The binder covers a mostly helical surface on its target, a regulatory protein. One end of this surface mixes charged side chains with leucines, a threonine sits near the middle, and the other end is hydrophobic and rich in phenylalanine.

Target sequence: MGFKKLPDSELKVMKFIWGLEKKVASGEVVEAMKQTYGWNKNTTLTILSKLAKKNYLYSQKTSKCTYYTIAVREKDYLKVETKKFFSFFIIIL

Starting minibinder, 65 residues: SLYEEIIKEIREFGENPSNREIAKLPIDHLEYWYEYYLKNPESKEDFEEFVRFFFSLLRALKRSQ

Predicted structure:
Amino acid sequence: MGFKKLPDSELKVMKFIWGLEKKVASGEVVEAMKQTYGWNKNTTLTILSKLAKKNYLYSQKTSKCTYYTIAVREKDYLKVETKKFFSFFIIIL
Amino acid sequence: SLYEEIIKEIREFGENPSNREIAKLPIDHLEYWYEYYLKNPESKEDFEEFVRFFFSLLRALKRSQ
Repeated sequence: MGFKKLPDSELKVMKFIWGLEKKVASGEVVEAMKQTYGWNKNTTLTILSKLAKKNYLYSQKTSKCTYYTIAVREKDYLKVETKKFFSFFIIIL
Repeated sequence: SLYEEIIKEIREFGENPSNREIAKLPIDHLEYWYEYYLKNPESKEDFEEFVRFFFSLLRALKRSQ
């Protein structure tokens, strides 16, 4: 089962997480998105939940916070998107 | 560079108004792929294969118009 192209807001969160190469606490993502894009906490938490539901992230809940790890590597995301572009242009031919 | 050459070719393709919206999609994707390649030089071969294949697709589309 292939994964779908991410909306821009979800891709912004994934690009931050892909750049860390480690698991990340939800609060770290909230702070980064606030500083970079001015997003409120609930916006970022909703996007993290959507990414976990889409299987782009694994979530690990603790008594204190939720941690996320990468389920879909950036390289694999790019390969799928590249194949979609090729399929689109081949159909037009 | 190969990146600059393909961007130029896509923009020329988009000068035809019927191709304008179609030409936007590859530019956004190539910008992301290029940013990724700069951070991950081991992906150079994959990036260059993508660009060379896309050159051939664009030239085929131009000939069909």

The binder meets the target through its helices 2 and 3. All structures and binding outcomes here come from computation, not measurement. Each step mutates the working design, meaning the best binder so far, and is compared with it.

## Step 1: Position 53

Does the Phe53→Lys variant still hold onto the target as well as before? Yes, and it is predicted to hold even better. On binder helix 3, both side chains rest against target Phe86, so an aromatic ring seems unnecessary here. Binder Leu57 also gains contact with target Leu93, which may help. Lys53 joins the working design.

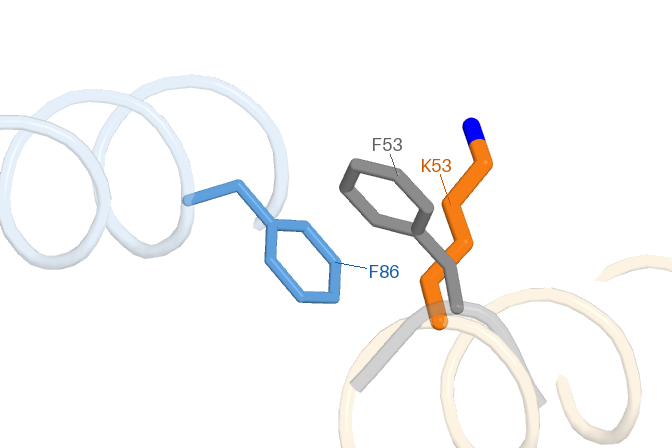
Phe53→Lys beside target Phe86, with the old side chain gray, the new one orange and the target's residues blue. The close-ups each come from a single predicted structure, whose polar contacts are dashed; the text goes by what most predictions agree on, which may be fewer bonds.

## Step 2: Position 29

Would adopting His29→Thr improve the working design? No, the prediction is a setback. From helix 2, His29 touches target Glu81, Thr82 and Phe85 and hydrogen-bonds to Thr82. Threonine only grazes Phe85, probably being too short to make that bond. His29 stays.

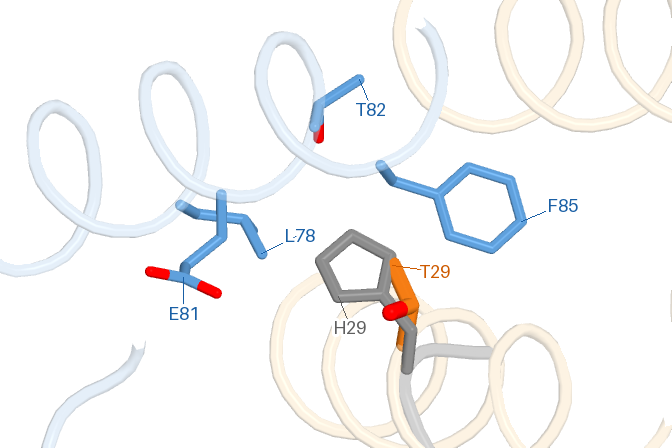
His29→Thr with target Leu78, Glu81, Thr82 and Phe85.

## Step 3: Position 50

Does Phe50→Val make the design bind better? Yes, computed binding goes up. The helix 3 phenylalanine lies against target Thr82, Phe85 and Phe86, whereas valine reaches only Thr82. Lost contacts do not explain a gain, though the large ring may crowd this spot. Val50 is carried forward.

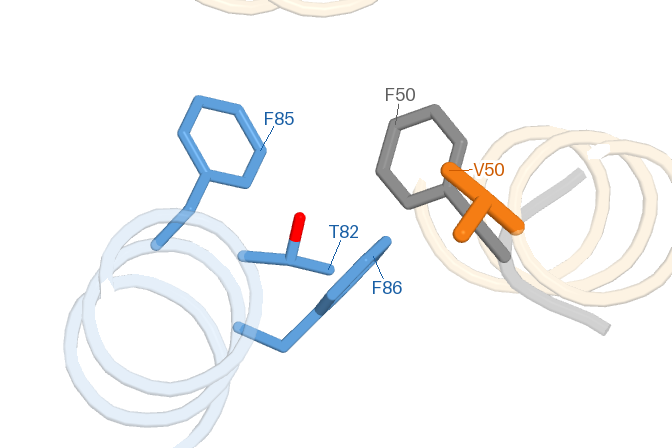
Phe50→Val with target Thr82, Phe85 and Phe86.

## Step 4: Positions 36 and 54

Does Tyr36→Lys + Phe54→Met enhance binding? No, it sharply reduces predicted binding. Binder Tyr36, on helix 2, covers target Glu74, Lys75 and Leu78, while Phe54, on helix 3, meets target Phe85 and Phe86. With both rings gone, the binder cannot be placed reliably. Neither mutation can be blamed alone, and both are dropped.

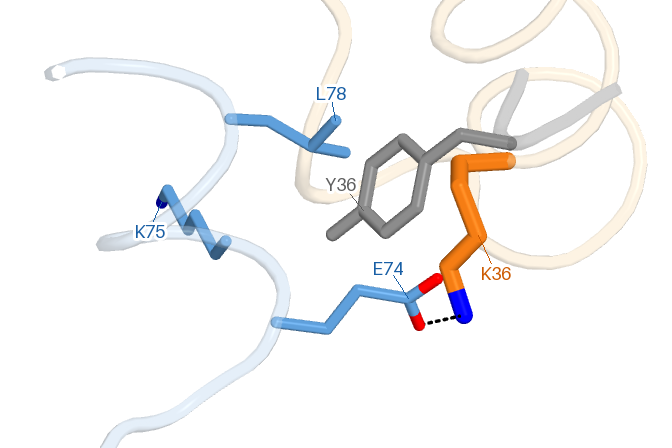
Tyr36→Lys with target Glu74, Lys75 and Leu78.

## Step 5: Position 54

Does Phe54→Tyr do anything to binding at all? Not really, it is modelled as neutral. Tyrosine keeps a ring against target Phe85 and Phe86, and its hydroxyl appears to add little. The working design keeps Phe54.

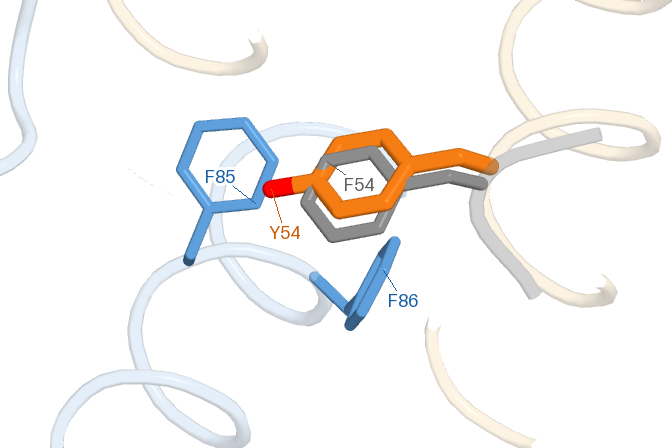
Phe54→Tyr with target Phe85 and Phe86.

## Step 6: Position 32

Is the Tyr32→Arg variant predicted to be the better binder? No, it comes out worse. Tyr32, on helix 2, nestles among target Leu11, Lys15, Glu74, Tyr77 and Leu78 and hydrogen-bonds to Glu74. Arginine retains only the Leu11 contact and brings positive charge near target Lys5 and Lys15. Lost packing and repulsion probably both count, and Tyr32 stays.

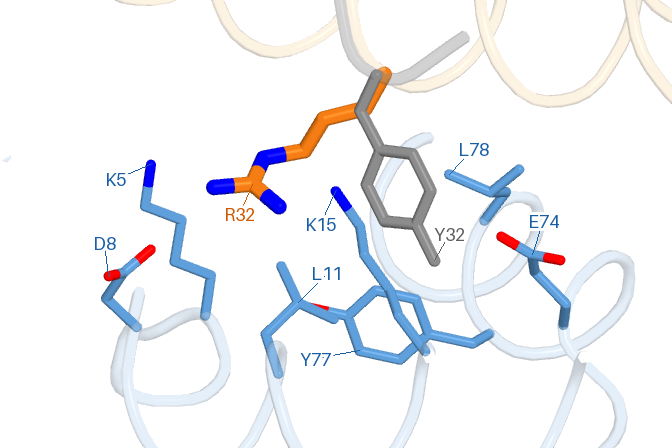
Tyr32→Arg with target Lys5, Asp8, Leu11, Lys15, Glu74, Tyr77 and Leu78.

## Step 7: Position 61

Does the binder hold on as well with Leu61→Val? Yes, it is expected to hold about as well. Near the end of helix 3, either side chain reaches target Leu93, so a smaller hydrophobic residue seems sufficient. The working design is unchanged.

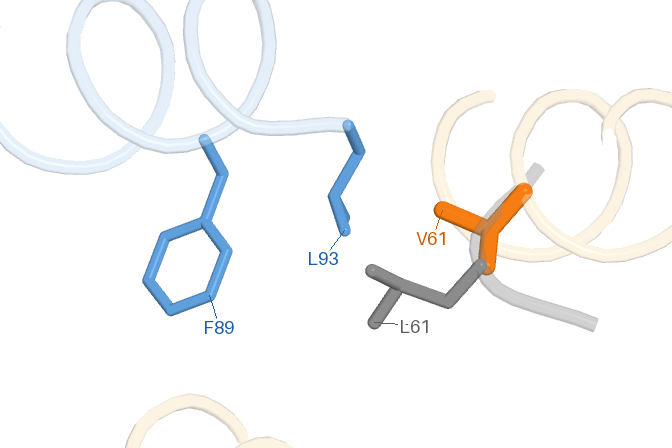
Leu61→Val with target Phe89 and Leu93.

## Step 8: Position 57

Would switching to the Leu57→Asp variant be an improvement? No, it is a large predicted setback. Leu57, on helix 3, sits among target Phe85, Phe86 and Phe89, where burying a charge is likely costly. The binder shifts: aspartate lies against target Ile90, and binder Ile6, Ile10 and Phe13 come into contact with the target's phenylalanines. Leu57 is retained.

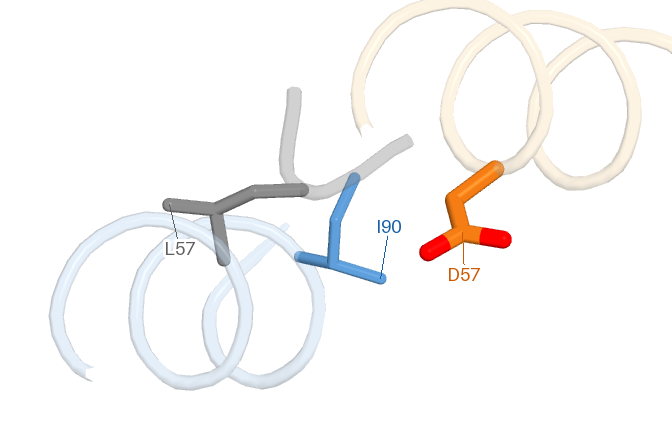
Leu57→Asp with target Ile90, the old binder overlaid on the new pose.

## Step 9: Position 56

Does Ser56→Arg tighten binding? No, predicted binding stays about the same. Neither side chain makes lasting contact with the target from this helix 3 position, which probably explains the indifference. Ser56 remains.

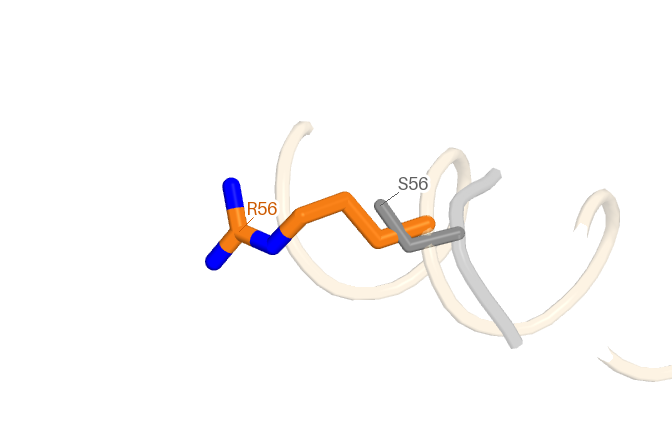
Ser56→Arg, with no target residue near enough to draw.

## Step 10: Positions 36 and 57

Is binding enhanced by Tyr36→Asp + Leu57→Phe? No, computed binding falls steeply, and no dependable bound arrangement emerges. Aspartate would replace a ring with negative charge beside target Glu74, and phenylalanine might crowd target Phe85, Phe86 and Phe89. The two effects cannot be separated, and neither mutation is kept.

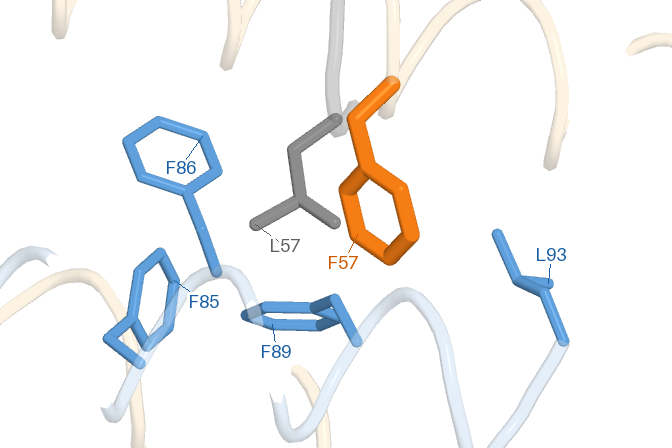
Leu57→Phe with target Phe85, Phe86, Phe89 and Leu93.

## Step 11: Position 29

Does His29→Arg have any effect on binding? Yes, it is predicted to weaken it. Arginine leans on target Phe85 but loses the hydrogen bond to target Thr82 and approaches the like charge of target Lys5. A shorter and a longer replacement both give up that bond, suggesting that histidine has the reach for it. His29 stays.

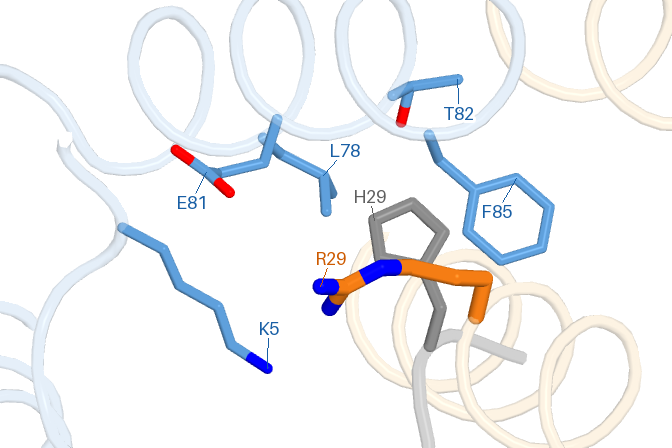
His29→Arg with target Lys5, Leu78, Glu81, Thr82 and Phe85.

## Step 12: Positions 26 and 61

Is Pro26→Tyr + Leu61→Trp predicted to give a better binder? No, a comparable one. Tyr26, on helix 2, keeps proline's contact with target Phe85, Trp61 keeps leucine's with target Leu93, and both add target Phe89. The extra contact brings no evident benefit, so the pair is set aside.

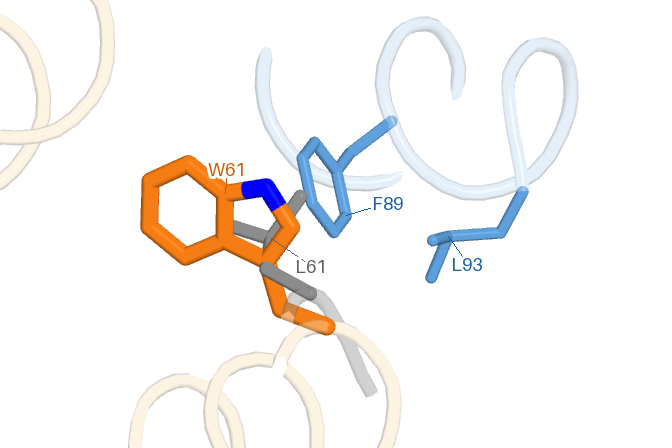
Leu61→Trp with target Phe89 and Leu93.

## Step 13: Position 36

Does the Tyr36→Asn variant keep its grip on the target? No, its modelled grip is far weaker. Asparagine still touches target Leu78 but no longer covers Glu74 and Lys75. This lone mutation suggests that tyrosine's broad ring matters greatly, and Tyr36 is retained.

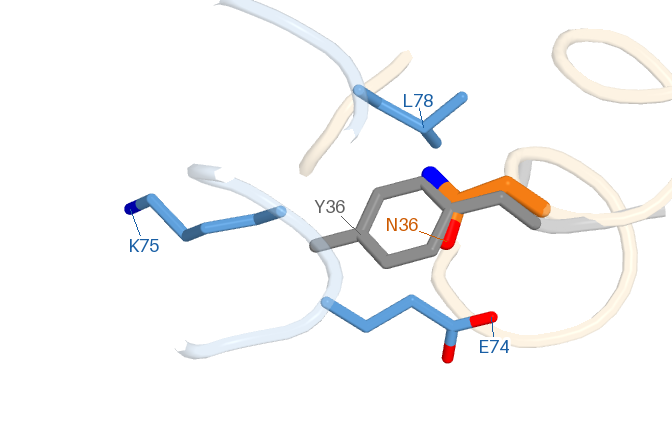
Tyr36→Asn with target Glu74, Lys75 and Leu78.

## Step 14: Positions 50 and 54

Would Val50→Ile + Phe54→His improve on the working design? Yes, an improvement is predicted. Ile50 only brushes target Thr82 and Phe86, while His54 keeps a ring against target Phe85 and Phe86. Among several shifts elsewhere, binder Lys39 gains a salt bridge to target Glu74, which may contribute. Neither mutation can take sole credit, and both are carried forward.

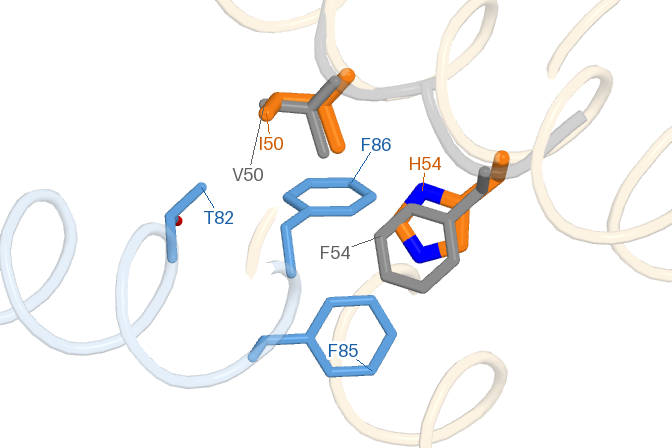
Val50→Ile + Phe54→His with target Thr82, Phe85 and Phe86.

## Step 15: Position 54

Does His54→Thr make for better binding? No, predicted binding is far worse. Threonine touches target Phe85 but not Phe86. Binder Ile22 and Leu25 also lose target Phe89, and binder Lys39 loses its salt bridge. A ring spanning both phenylalanines seems to help seat the binder, and His54 stays.

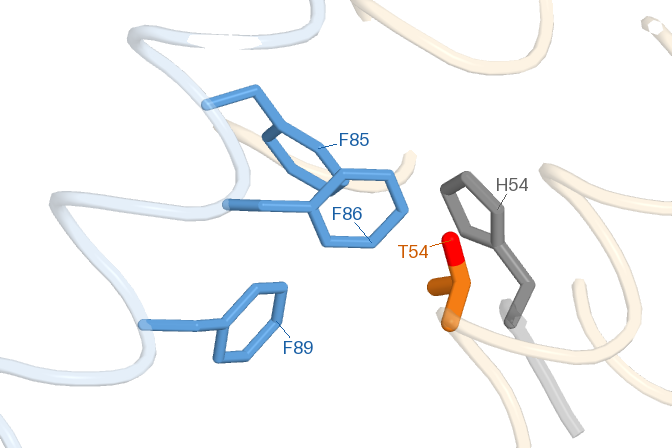
His54→Thr with target Phe85, Phe86 and Phe89.

## Step 16: Position 22

Does Ile22→Val enhance binding? No, computed binding is essentially unaltered. Both branched side chains reach target Phe89 from helix 2, so isoleucine's extra carbon appears dispensable. The working design keeps Ile22.

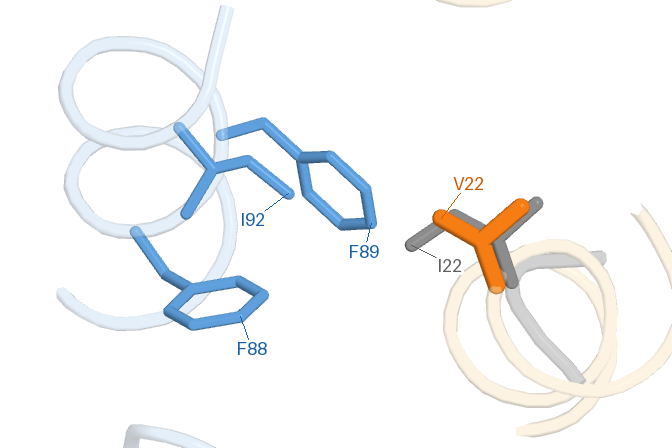
Ile22→Val with target Phe88, Phe89 and Ile92.

## Step 17: Position 25

Does Leu25→Arg change binding at all? Not really, the prediction is neutral. This helix 2 position keeps contact with target Phe88 and loses Phe89. Arginine's hydrocarbon stem may partly stand in for leucine while its charge stays exposed. Leu25 remains.

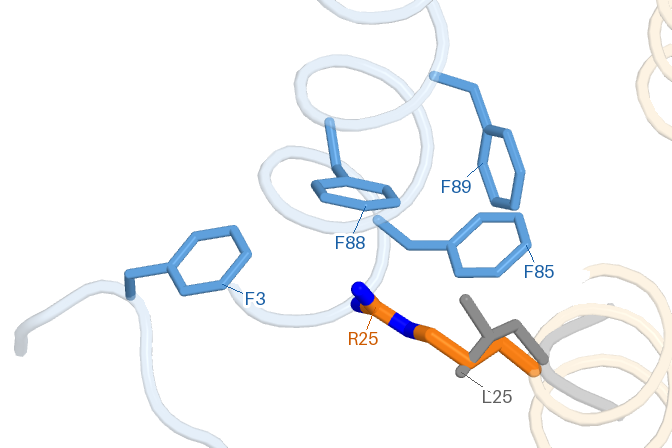
Leu25→Arg with target Phe3, Phe85, Phe88 and Phe89.

## Step 18: Position 53

Is the Lys53→Ala variant expected to be the better binder? No, it is predicted to be comparable. Even alanine touches target Phe86, suggesting that the gain in step 1 comes from removing the ring rather than adding charge. Lys53 stays.

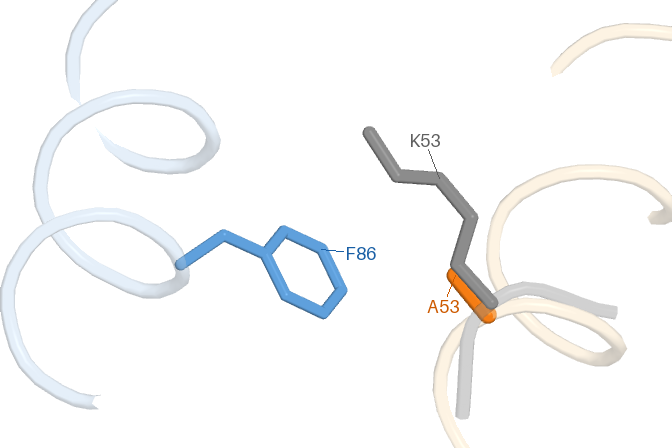
Lys53→Ala with target Phe86.

## What this target wants

The best design overall is the one from step 14, differing from the start by Phe50→Ile + Phe53→Lys + Phe54→His. It is predicted to bind far better than the start, and its interface is modelled with confidence.

Final sequence: SLYEEIIKEIREFGENPSNREIAKLPIDHLEYWYEYYLKNPESKEDFEEIVRKHFSLLRALKRSQ

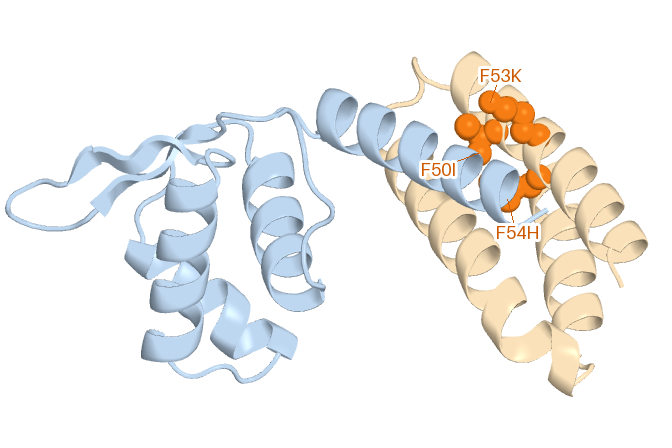
The final complex, with the target pale blue, the binder pale orange and side chains that differ from the start as orange spheres.

On binder helix 2, the predictions favor tyrosines at 32 and 36, lying against the target around Glu74 and Leu78, and histidine at 29, hydrogen-bonded to target Thr82. Binder Trp33 also bonds to that threonine, while binder Glu35 and Lys39 form salt bridges with target Lys15 and Glu74, respectively, though no step tests these positions.

On binder helix 3, facing the target's phenylalanines, they favor leucine at 57 and a ring at 54, whether histidine, phenylalanine or tyrosine. Positions 50 and 53 fare better without phenylalanine. Binder positions 22, 25, 26, 56 and 61 tolerate the mutations tried, with no predicted gain.

The predictions argue against removing the rings at binder positions 36 and 54, putting aspartate at 57, or placing arginine at 29 or 32 near the target's lysines. They also show that extra hydrophobic contact does not by itself make a better design.